Swaps at the interface between a nanobody and a RloB family protein

The target is a RloB family protein from Ruminobacter; the sequence shown may be one domain of it.

Target sequence: MYSFNTITSVPCFEYWFLLHFEYTTKSFHSASAVISDLKKHIPAYSKNNMRIFDTLNARLQIAIQNAEKANESAQKAGTDNPSTKVVDLVNYLLNLKK

Starting nanobody, numbered sequentially, and the first "incumbent" (the best design so far): QVQLQESGGGLVQPGGSLRLSCTASESDSLIDVMGWYRQISGKERELVARIIYLVGRIDYSDSVKGRFTITRDNTKNTVYLQMNSLKRGDTAVYYCNARDALSPGGADIWGQGTQVTVSS

Predicted complex (target, then binder):
């Protein structure tokens, strides 16, 4: 069983959200830098506002593609910034269909 | 931290309906799952219905499919459980559950529970 306690995003979870709107592999010095970029797409973004998922779910396939490319780029460069393992969880959940 | 405010529940006759609601308080948490579990007396807590926000998927237990409907109002961080065609076997304490994606180990957050009793 895949465990949520092994899911990471560097530098923060919002990098996964950002990949719904753009592909980028630039290094981020802080979570705030990622959130600043995310707010260019979602100006009213806040962590506890679940309305973001109404927007994100329509972009899920693009986010998966972007995250897999970004993770491959990070591995080839010998870095984890930026990267996100949330895509592994997403793929796991999508494959639990009956 | 995140707190869950539950409402609804009560006594209803077989075939009746109830609507439960659960609102997550505003916090720095990132809630990526919300739903309902129930504990039938003498049994383990079991899933009833959940929304997995990360993939936009709704899961139902087989025992409630077609009778219960979970819906969301993300402007209020609220989920609703519409329970139709209630049976005596649906009698249980119903717990709202939320998961904070940012907590180590994916910690579950639980409501206080609300009693649903189906009896004639």
């Amino acid at each position: 069983m895949y465990s949520f306690n092994t899911i990471t995003s560097v530098p923060c979870f919002e990098y996964w959200f950002l990949l719904h709107f753009e592909y980028t592999t630039k290094s981020f010095h802080s979570a705030s830098a990622v959130i600043s970029d995310l707010k260019k797409h979602i100006p009213a973004y806040s962590k506890n506002n679940m309305r973001i998922f109404d927007t994100l779910n329509a972009r899920l396939q693009i986010a998966i593609q972007n995250a897999e490319k970004a993770n491959e780029s990070a591995q080839k460069a010998g870095t984890d910034n930026p990267s996100t393992k949330v895509v592994d969880l997403v793929n796991y959940l999508l494959n639990l269909k009956k | 931290q995140v707190q869950l405010q539950e409402s609804g529940g009560g006594l209803v006759q077989p075939g009746g309906s109830l609507r439960l609601s659960c609102t997550a308080s505003e916090s720095d948490s990132l809630i990526d799952v919300m739903g309902w579990y129930r504990q039938i007396s003498g049994k383990e807590r079991e899933l009833v219905a959940r929304i997995i926000y990360l993939v936009g998927r709704i899961d139902y237990s087989d025992s409630v499919k077609g009778r219960f409907t979970i819906t969301r109002d993300n402007t209020k961080n609220t989920v609703y459980l519409q329970m139709n065609s209630l049976k005596r076997g649906d009698t249980a304490v119903y717990y709202c559950n939320a998961r904070d994606a940012l907590s180590p180990g994916g910690a579950d957050i639980w409501g206080q529970g609300t009693q649903v009793t189906v009896s004639s």

Every structure and every verdict on binding below is computed, and none has been checked by experiment.

1. Q: Step 1 makes S27L + D28A in CDR1 and R57L in CDR2, so three polar or charged side chains become hydrophobic. Does the design improve?
A: No: the trio is predicted to weaken binding greatly, and the starting design stays the incumbent. There, the backbone of S27 hydrogen-bonds to the target's N48, the side chain of R57 hydrogen-bonds to the backbone of the target's L93, and D28 only grazes the target's K47. The variant's pose is too uncertain to read new contacts. Leucine cannot replace R57's hydrogen bond, which may be part of the loss.

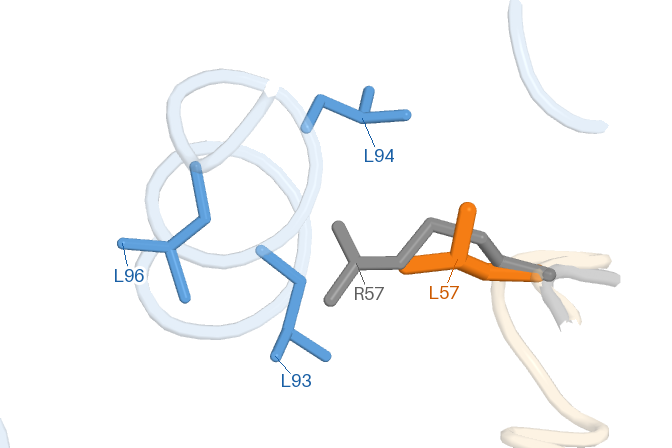
R57L, with the old side chain gray, the new one orange and the target's L93, L94 and L96 blue, the variant laid onto the earlier design's pose. Here and below, any dashes link polar atoms that lie close in one sampled model; the text counts only contacts that most of the models share.

2. Q: Step 2 tries E26L in CDR1 + V55E in CDR2. One swap removes a negative charge and the other adds one. What follows?
A: Predicted affinity is far lower, and the incumbent stands. E26 packs against the target's N48, while V55 sits among the target's L60, V90, L93 and L94. Again the model offers no dependable pose for the variant. A charged glutamate is a poor match for those four hydrophobic residues, a likely contributor, though E26L is not tested separately.

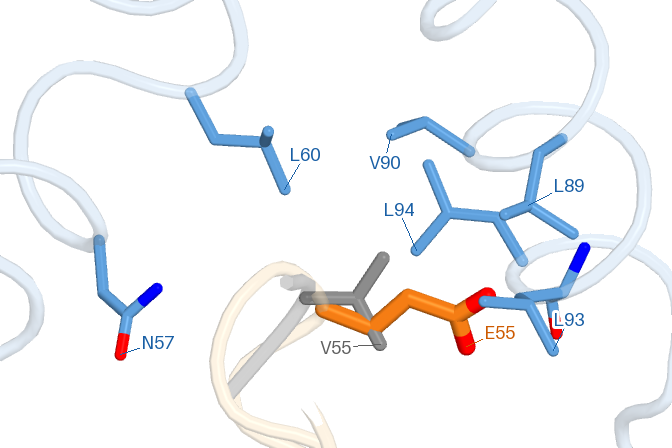
V55E, shown with the target's N57, L60, L89, V90, L93 and L94, the variant laid onto the earlier design's pose.

3. Q: Step 3 combines L30I + D32I in CDR1 with Y53F in CDR2. A charge and a hydroxyl disappear. Better or worse?
A: The new design is much more likely to bind, by the model, and all three swaps are carried forward. I30 keeps the target's F13 and F17 and adds K47. I32 lightly touches the target's F13 and F53, where D32 had no steady contact. The binder's F53 keeps everything Y53 had: packing on the target's M50 and F53, and a backbone hydrogen bond to N57. Removing a charge near aromatic residues may help, but the three swaps cannot be separated.

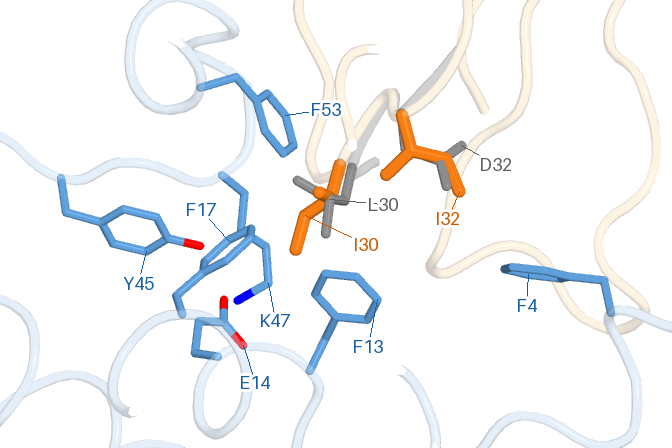
L30I and D32I, shown with the target's F4, F13, E14, F17, Y45, K47 and F53.

4. Q: Step 4 makes V55L in CDR2 + S103Y + G106I in CDR3, all to larger side chains. Does the added size pay?
A: It makes no real difference to predicted affinity, so the incumbent remains. L55 keeps the target's V90, L93 and L94 but loses L60. Y103, like S103, has no steady contact. I106 packs on the target's F4 and I7, where G106 merely brushed F4 and N5. Elsewhere, the binder's F53 loses its backbone hydrogen bond to N57. Gains at 106 may be offset by such losses.

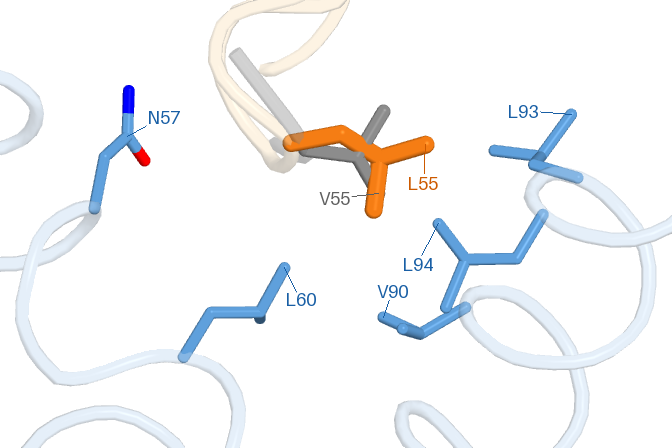
V55L, shown with the target's N57, L60, V90, L93 and L94.

5. Q: Step 5 makes R57S in CDR2 + A101G + L102F in CDR3. What happens when an arginine and an alanine shrink while a leucine becomes aromatic?
A: This is computed to be unfavorable, and the incumbent is kept. R57's hydrogen bond to the backbone of the target's L93 is gone, and S57 packs on K97 instead. G101 only skims the target's F13, on which A101 packed. F102 trades the target's K47 for F13. The shorter side chains at 57 and 101 probably reach less of the target, though the blame cannot be divided.

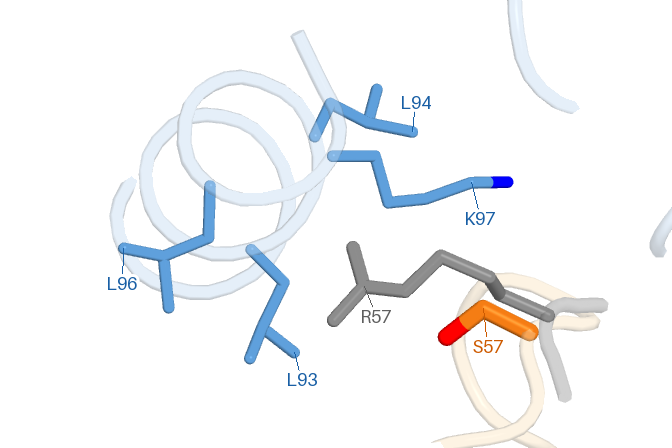
R57S, shown with the target's L93, L94, L96 and K97.

6. Q: Step 6 repeats V55L in CDR2 + G106I in CDR3, this time without a swap at 103. Does the result change?
A: Predicted affinity is again about level with the incumbent, which stays. L55 once more gives up the target's L60, and I106 packs on I7. The backbones of S27 and S29 gain hydrogen bonds to the target's N48, while I52 loses L93. With gains and losses this mixed, a level result is plausible. It also gives no sign that Y103 mattered in step 4.

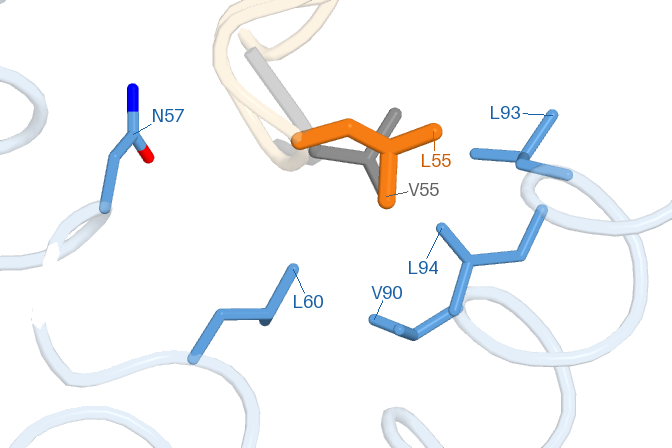
V55L, shown with the target's N57, L60, V90, L93 and L94.

7. Q: Step 7 sets I30L in CDR1 beside I52L + V55T in CDR2. Two swaps only reshape a hydrophobic side chain; the third adds a hydroxyl. Is that tolerated?
A: Not well: the variant is less likely to bind, by the model, and is set aside. L30 keeps the target's F13 and F17 but loses K47. L52 only grazes L93, and T55 holds L60, L93 and L94 but not V90. Threonine's polarity may suit this hydrophobic patch less than valine does. A new hydrogen bond from R57 to the backbone of the target's L96 does not rescue the design.

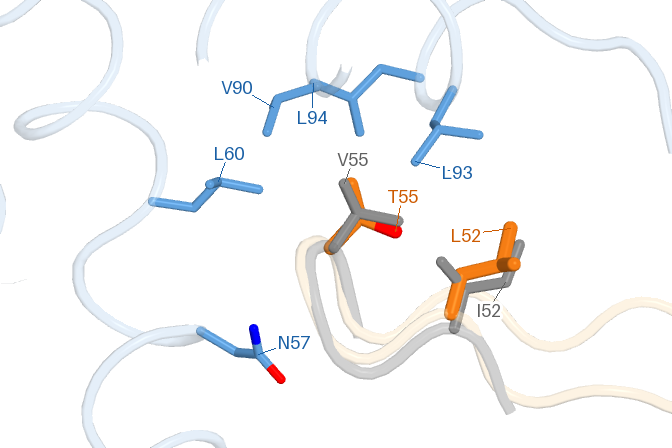
V55T and I52L, shown with the target's N57, L60, V90, L93 and L94.

8. Q: Step 8 makes V33I in CDR1 + G106I in CDR3, adding hydrophobic bulk at both places. Does it help?
A: Yes, the pair is predicted to strengthen binding, and both swaps join the incumbent. I33 lightly touches the target's L93, where V33 had no steady contact, and I106 packs on the target's F4 and I7. S27 and S29 also gain hydrogen bonds to N48. Extra hydrophobic contact is a reasonable explanation. Still, G106I made no difference alongside V55L, so neither swap can claim the gain alone.

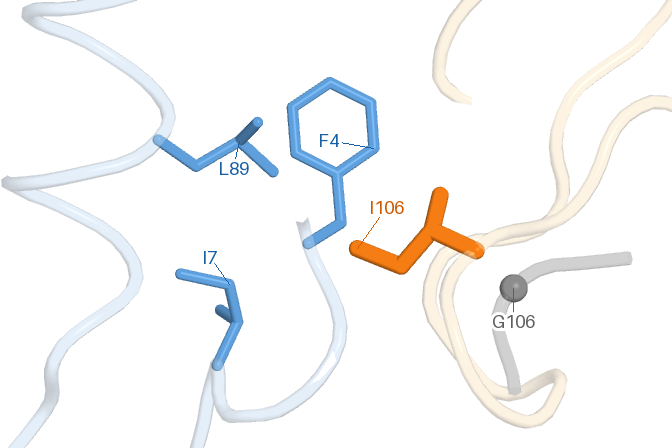
G106I, shown with the target's F4, I7 and L89.

9. Q: Step 9 brings I32Y in CDR1, L54Y + V55L in CDR2 and G105T in CDR3. Can two tyrosines find good partners?
A: They find partners, yet predicted affinity is much lower and the incumbent holds. Y54 hydrogen-bonds to the target's W16 and packs on W16, F53, L60, V90 and L93, but loses V86 and L89. Y32 packs on F53, L89 and L93. L55 loses L60 and V90, and T105 only brushes F4. The contacts do not explain so large a drop; crowding by the bulky tyrosines is one possibility.

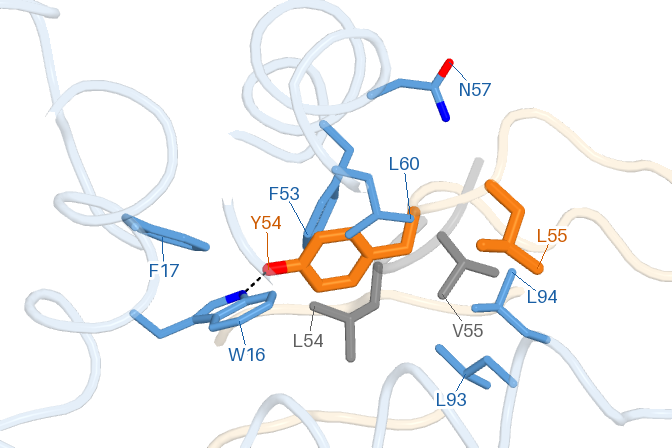
L54Y and V55L, shown with the target's W16, F17, F53, N57, L60, L93 and L94.

10. Q: Step 10 makes I52L + V55I + G56V in CDR2 and D108E in CDR3. All four are modest changes. Do they add up?
A: They are computed to be favorable together, and all four are carried forward. L52 still packs on the target's L93. I55 keeps L60, L93 and L94 but gives up V90. V56 packs on the target's F53 and N57, where G56 barely reached N57. E108, like D108, has no steady contact. Giving position 56 a hydrophobic side chain may matter most, but nothing here isolates it.

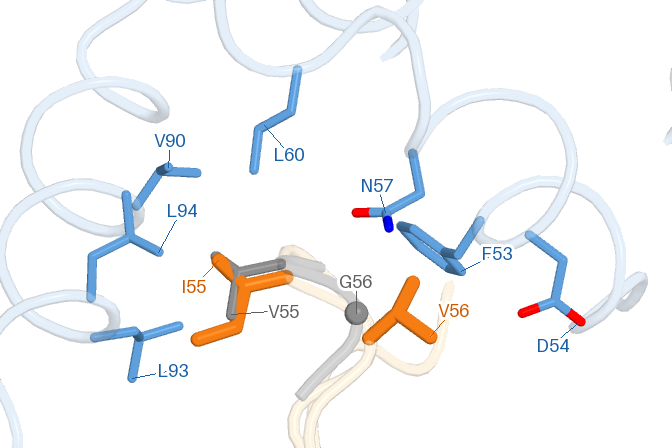
V55I and G56V, shown with the target's F53, D54, N57, L60, V90, L93 and L94.

11. Q: Step 11 makes L102I + I106E, both in CDR3. What does a negative charge do at 106?
A: The pair is predicted to weaken binding severely, and the incumbent is unchanged. I106 had packed on the target's F4 and I7; E106 has no steady contact. I102 likewise loses the target's K47. The backbone hydrogen bonds from S27 and S29 to N48 vanish too. Glutamate's charge is a poor match for F4 and I7, which probably contributes.

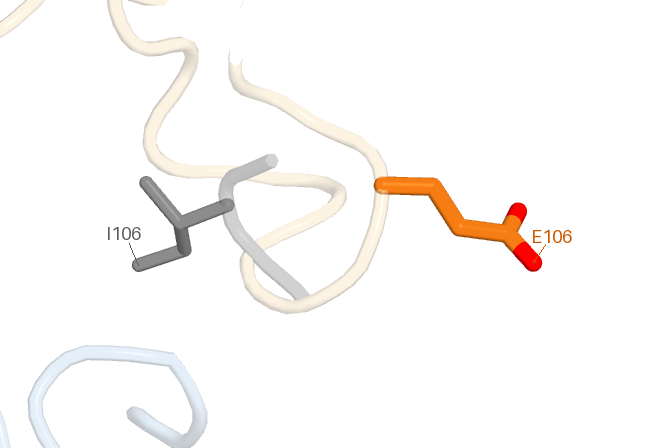
I106E, with the old binder laid onto the new pose and no target residue close enough to be drawn.

12. Q: Step 12 rebuilds CDR1 with I30Y + I31F + I32S and adds R57I in CDR2. Does the loop accept this?
A: By the model it is far less likely to bind, so the incumbent stays. I30 packs on the target's F13, F17 and F53, and I31 and I32 make only light contacts nearby. R57 hydrogen-bonds to the backbone of L96 and packs on K98. No trustworthy pose exists for the variant. Isoleucine cannot make R57's hydrogen bond, one probable cost among four swaps.

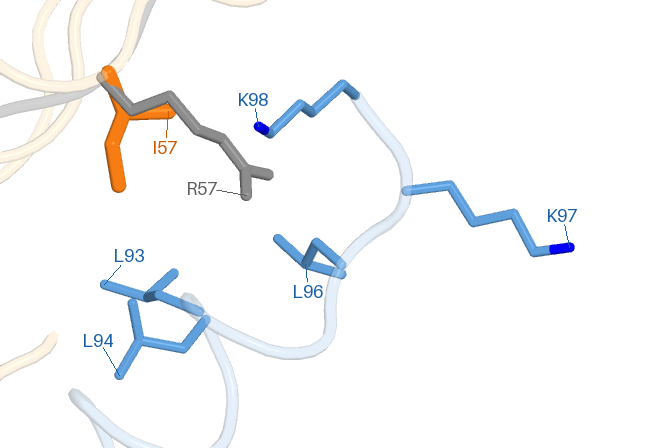
R57I, shown with the target's L93, L94, L96, K97 and K98, the variant laid onto the earlier design's pose.

13. Q: Step 13 makes F53L in CDR2 + L102E in CDR3. Does a glutamate fare better at 102?
A: The computed outcome is a tie, and the incumbent is retained. L53 still packs on the target's M50 and F53. E102 forms a salt bridge with the target's K47 but lies close to the like-charged E14. Backbone hydrogen bonds from S27 and S29 to N48 are lost. Attraction to K47 and repulsion from E14 may roughly cancel.

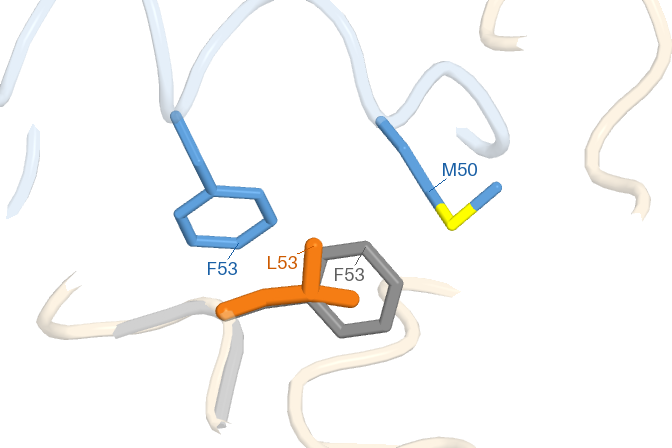
F53L, shown with the target's M50 and F53.

14. Q: Step 14 makes I30L + I31V in CDR1 and F53L + I55Y in CDR2. What does a tyrosine do at 55?
A: Predicted affinity falls steeply, and the design is dropped. Y55 hydrogen-bonds to the target's W16 and H20 and packs on W16, N57, L60, V90 and L94, but loses L93. L30 and L53 keep their predecessors' contacts, and V31 still touches only lightly. Meanwhile L54 loses V86 and L89. The larger tyrosine may disturb its neighbor L54, though four swaps are in play.

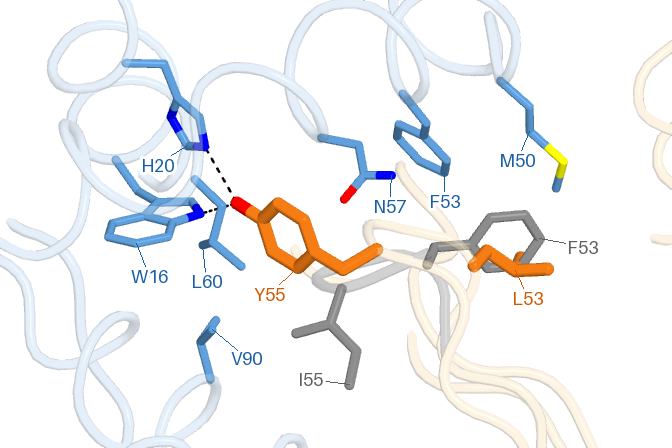
I55Y and F53L, shown with the target's W16, H20, M50, F53, N57, L60 and V90.

15. Q: Step 15 makes V56F in CDR2 + R99A in CDR3, one side chain growing and one shrinking. How do they balance?
A: Unfavorably, as computed, and the incumbent survives. F56 keeps the target's F53 and N57 and adds L56 and L60. A99 only grazes F4, on which R99 packed, and L54 loses F53 and L93. Alanine is probably too short to do R99's work, and the extra contacts at 56 do not make up the difference.

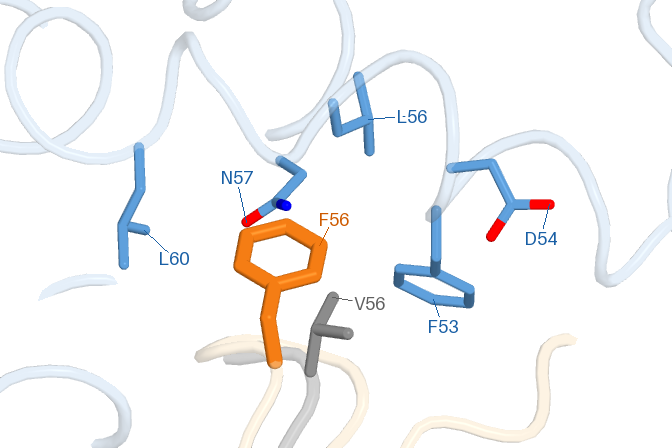
V56F, shown with the target's F53, D54, L56, N57 and L60.

16. Q: Step 16 makes I32Y in CDR1, F53V + I55V in CDR2 and R99V in CDR3. Can smaller side chains hold the site?
A: The set is predicted to weaken binding greatly, leaving the incumbent in place. V53 keeps the target's F53 but loses M50. V99 loses F4 altogether. V55 exchanges L60 for V90, and Y32 packs on F13 and L89. The S27 and S29 backbones lose hydrogen bonds to N48. Reduced reach at 53 and 99 is a plausible cause, not an isolated one.

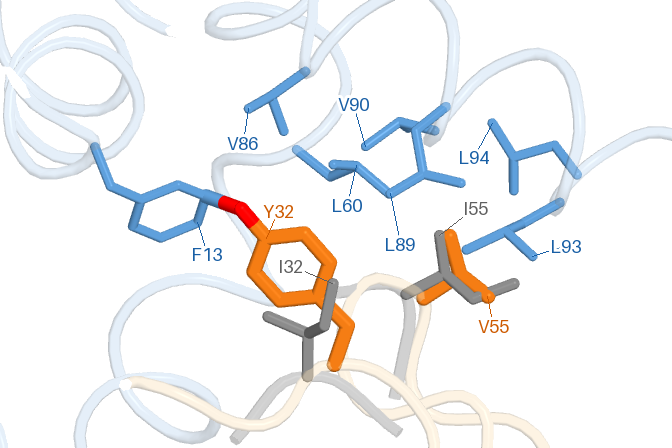
I55V and I32Y, shown with the target's F13, L60, V86, L89, V90, L93 and L94.

17. Q: Step 17 makes I30L in CDR1 + F53Y + I55V + V56D in CDR2. Two swaps restore the starting residues' side chains at 30 and 53, and a third does so at 55. Is the new aspartate welcome?
A: The combination is less likely to bind, by the model, and is not kept. D56 hydrogen-bonds to the target's N57 but loses F53. L30 also loses F53, while Y53 matches F53's contacts and V55 regains V90. A charged aspartate probably suits the target's F53 less well than valine does, but the other swaps may share the loss.

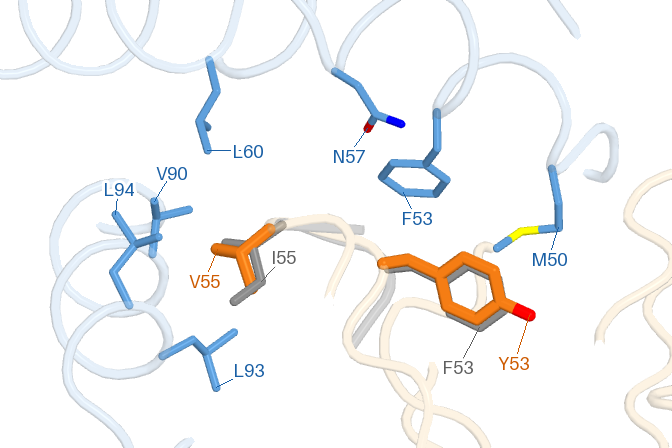
I55V and F53Y, shown with the target's M50, F53, N57, L60, V90, L93 and L94.

18. Q: Step 18 makes I30G in CDR1 + R57N in CDR2. How much rests on these two side chains?
A: Perhaps a great deal: predicted affinity is far lower, and the incumbent stands. G30 only brushes the target's F13, where I30 packed on F13, F17 and F53. N57 packs on K97 but loses R57's hydrogen bond to the backbone of L96 and its packing on K98. Glycine has no side chain with which to cover the aromatic residues, a likely part of the loss.

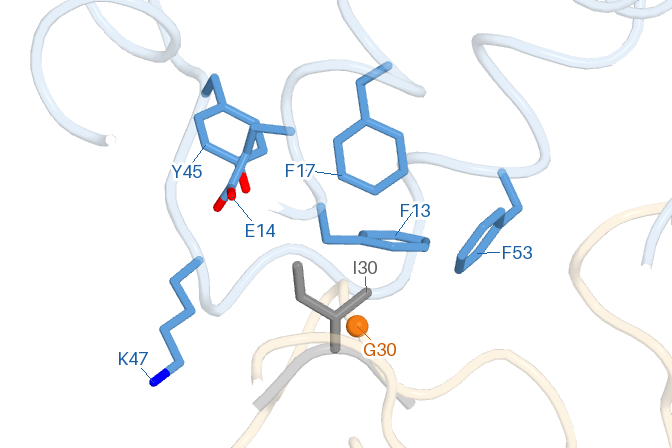
I30G, shown with the target's F13, E14, F17, Y45, K47 and F53.

The overall best is the design reached in step 10, predicted to bind far better than the start. It carries L30I + D32I + V33I + I52L + Y53F + V55I + G56V + G106I + D108E.

Final sequence: QVQLQESGGGLVQPGGSLRLSCTASESDSIIIIMGWYRQISGKERELVARILFLIVRIDYSDSVKGRFTITRDNTKNTVYLQMNSLKRGDTAVYYCNARDALSPGIAEIWGQGTQVTVSS

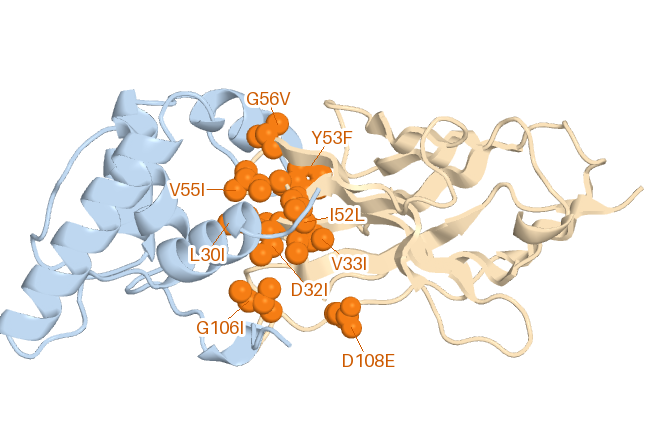
The whole final complex, target pale blue and binder pale orange, with the side chains that differ from the start as orange spheres.

What does this target want from a binder? The predictions favor a hydrophobic CDR2 against the target's L60, V86, L89, V90, L93 and L94. Position 55 suits valine or isoleucine, and leucine is tolerated; glutamate, threonine and tyrosine there all appear in losing sets. L54 belongs to the same patch, and its one replacement, tyrosine, came with a steep loss. Position 56 seems to prefer valine to aspartate or phenylalanine.

In CDR1, position 30 wants a hydrophobic side chain against the target's F13 and F17. Isoleucine looks best, and glycine and tyrosine are best avoided. Position 53 needs a side chain that packs on the target's M50 and F53: phenylalanine serves well, and leucine can stand in.

R57 is worth keeping, since every set that replaced it lost ground, as did both sets that replaced R99. At 106, isoleucine meets the target's F4 and I7, and glutamate should be avoided. At 102, by contrast, glutamate is tolerated near the target's K47.

Most of these swaps were tried in company, so these are leanings, not isolated effects. More contacts did not always mean a better prediction, as the tyrosines at 54 and 55 show.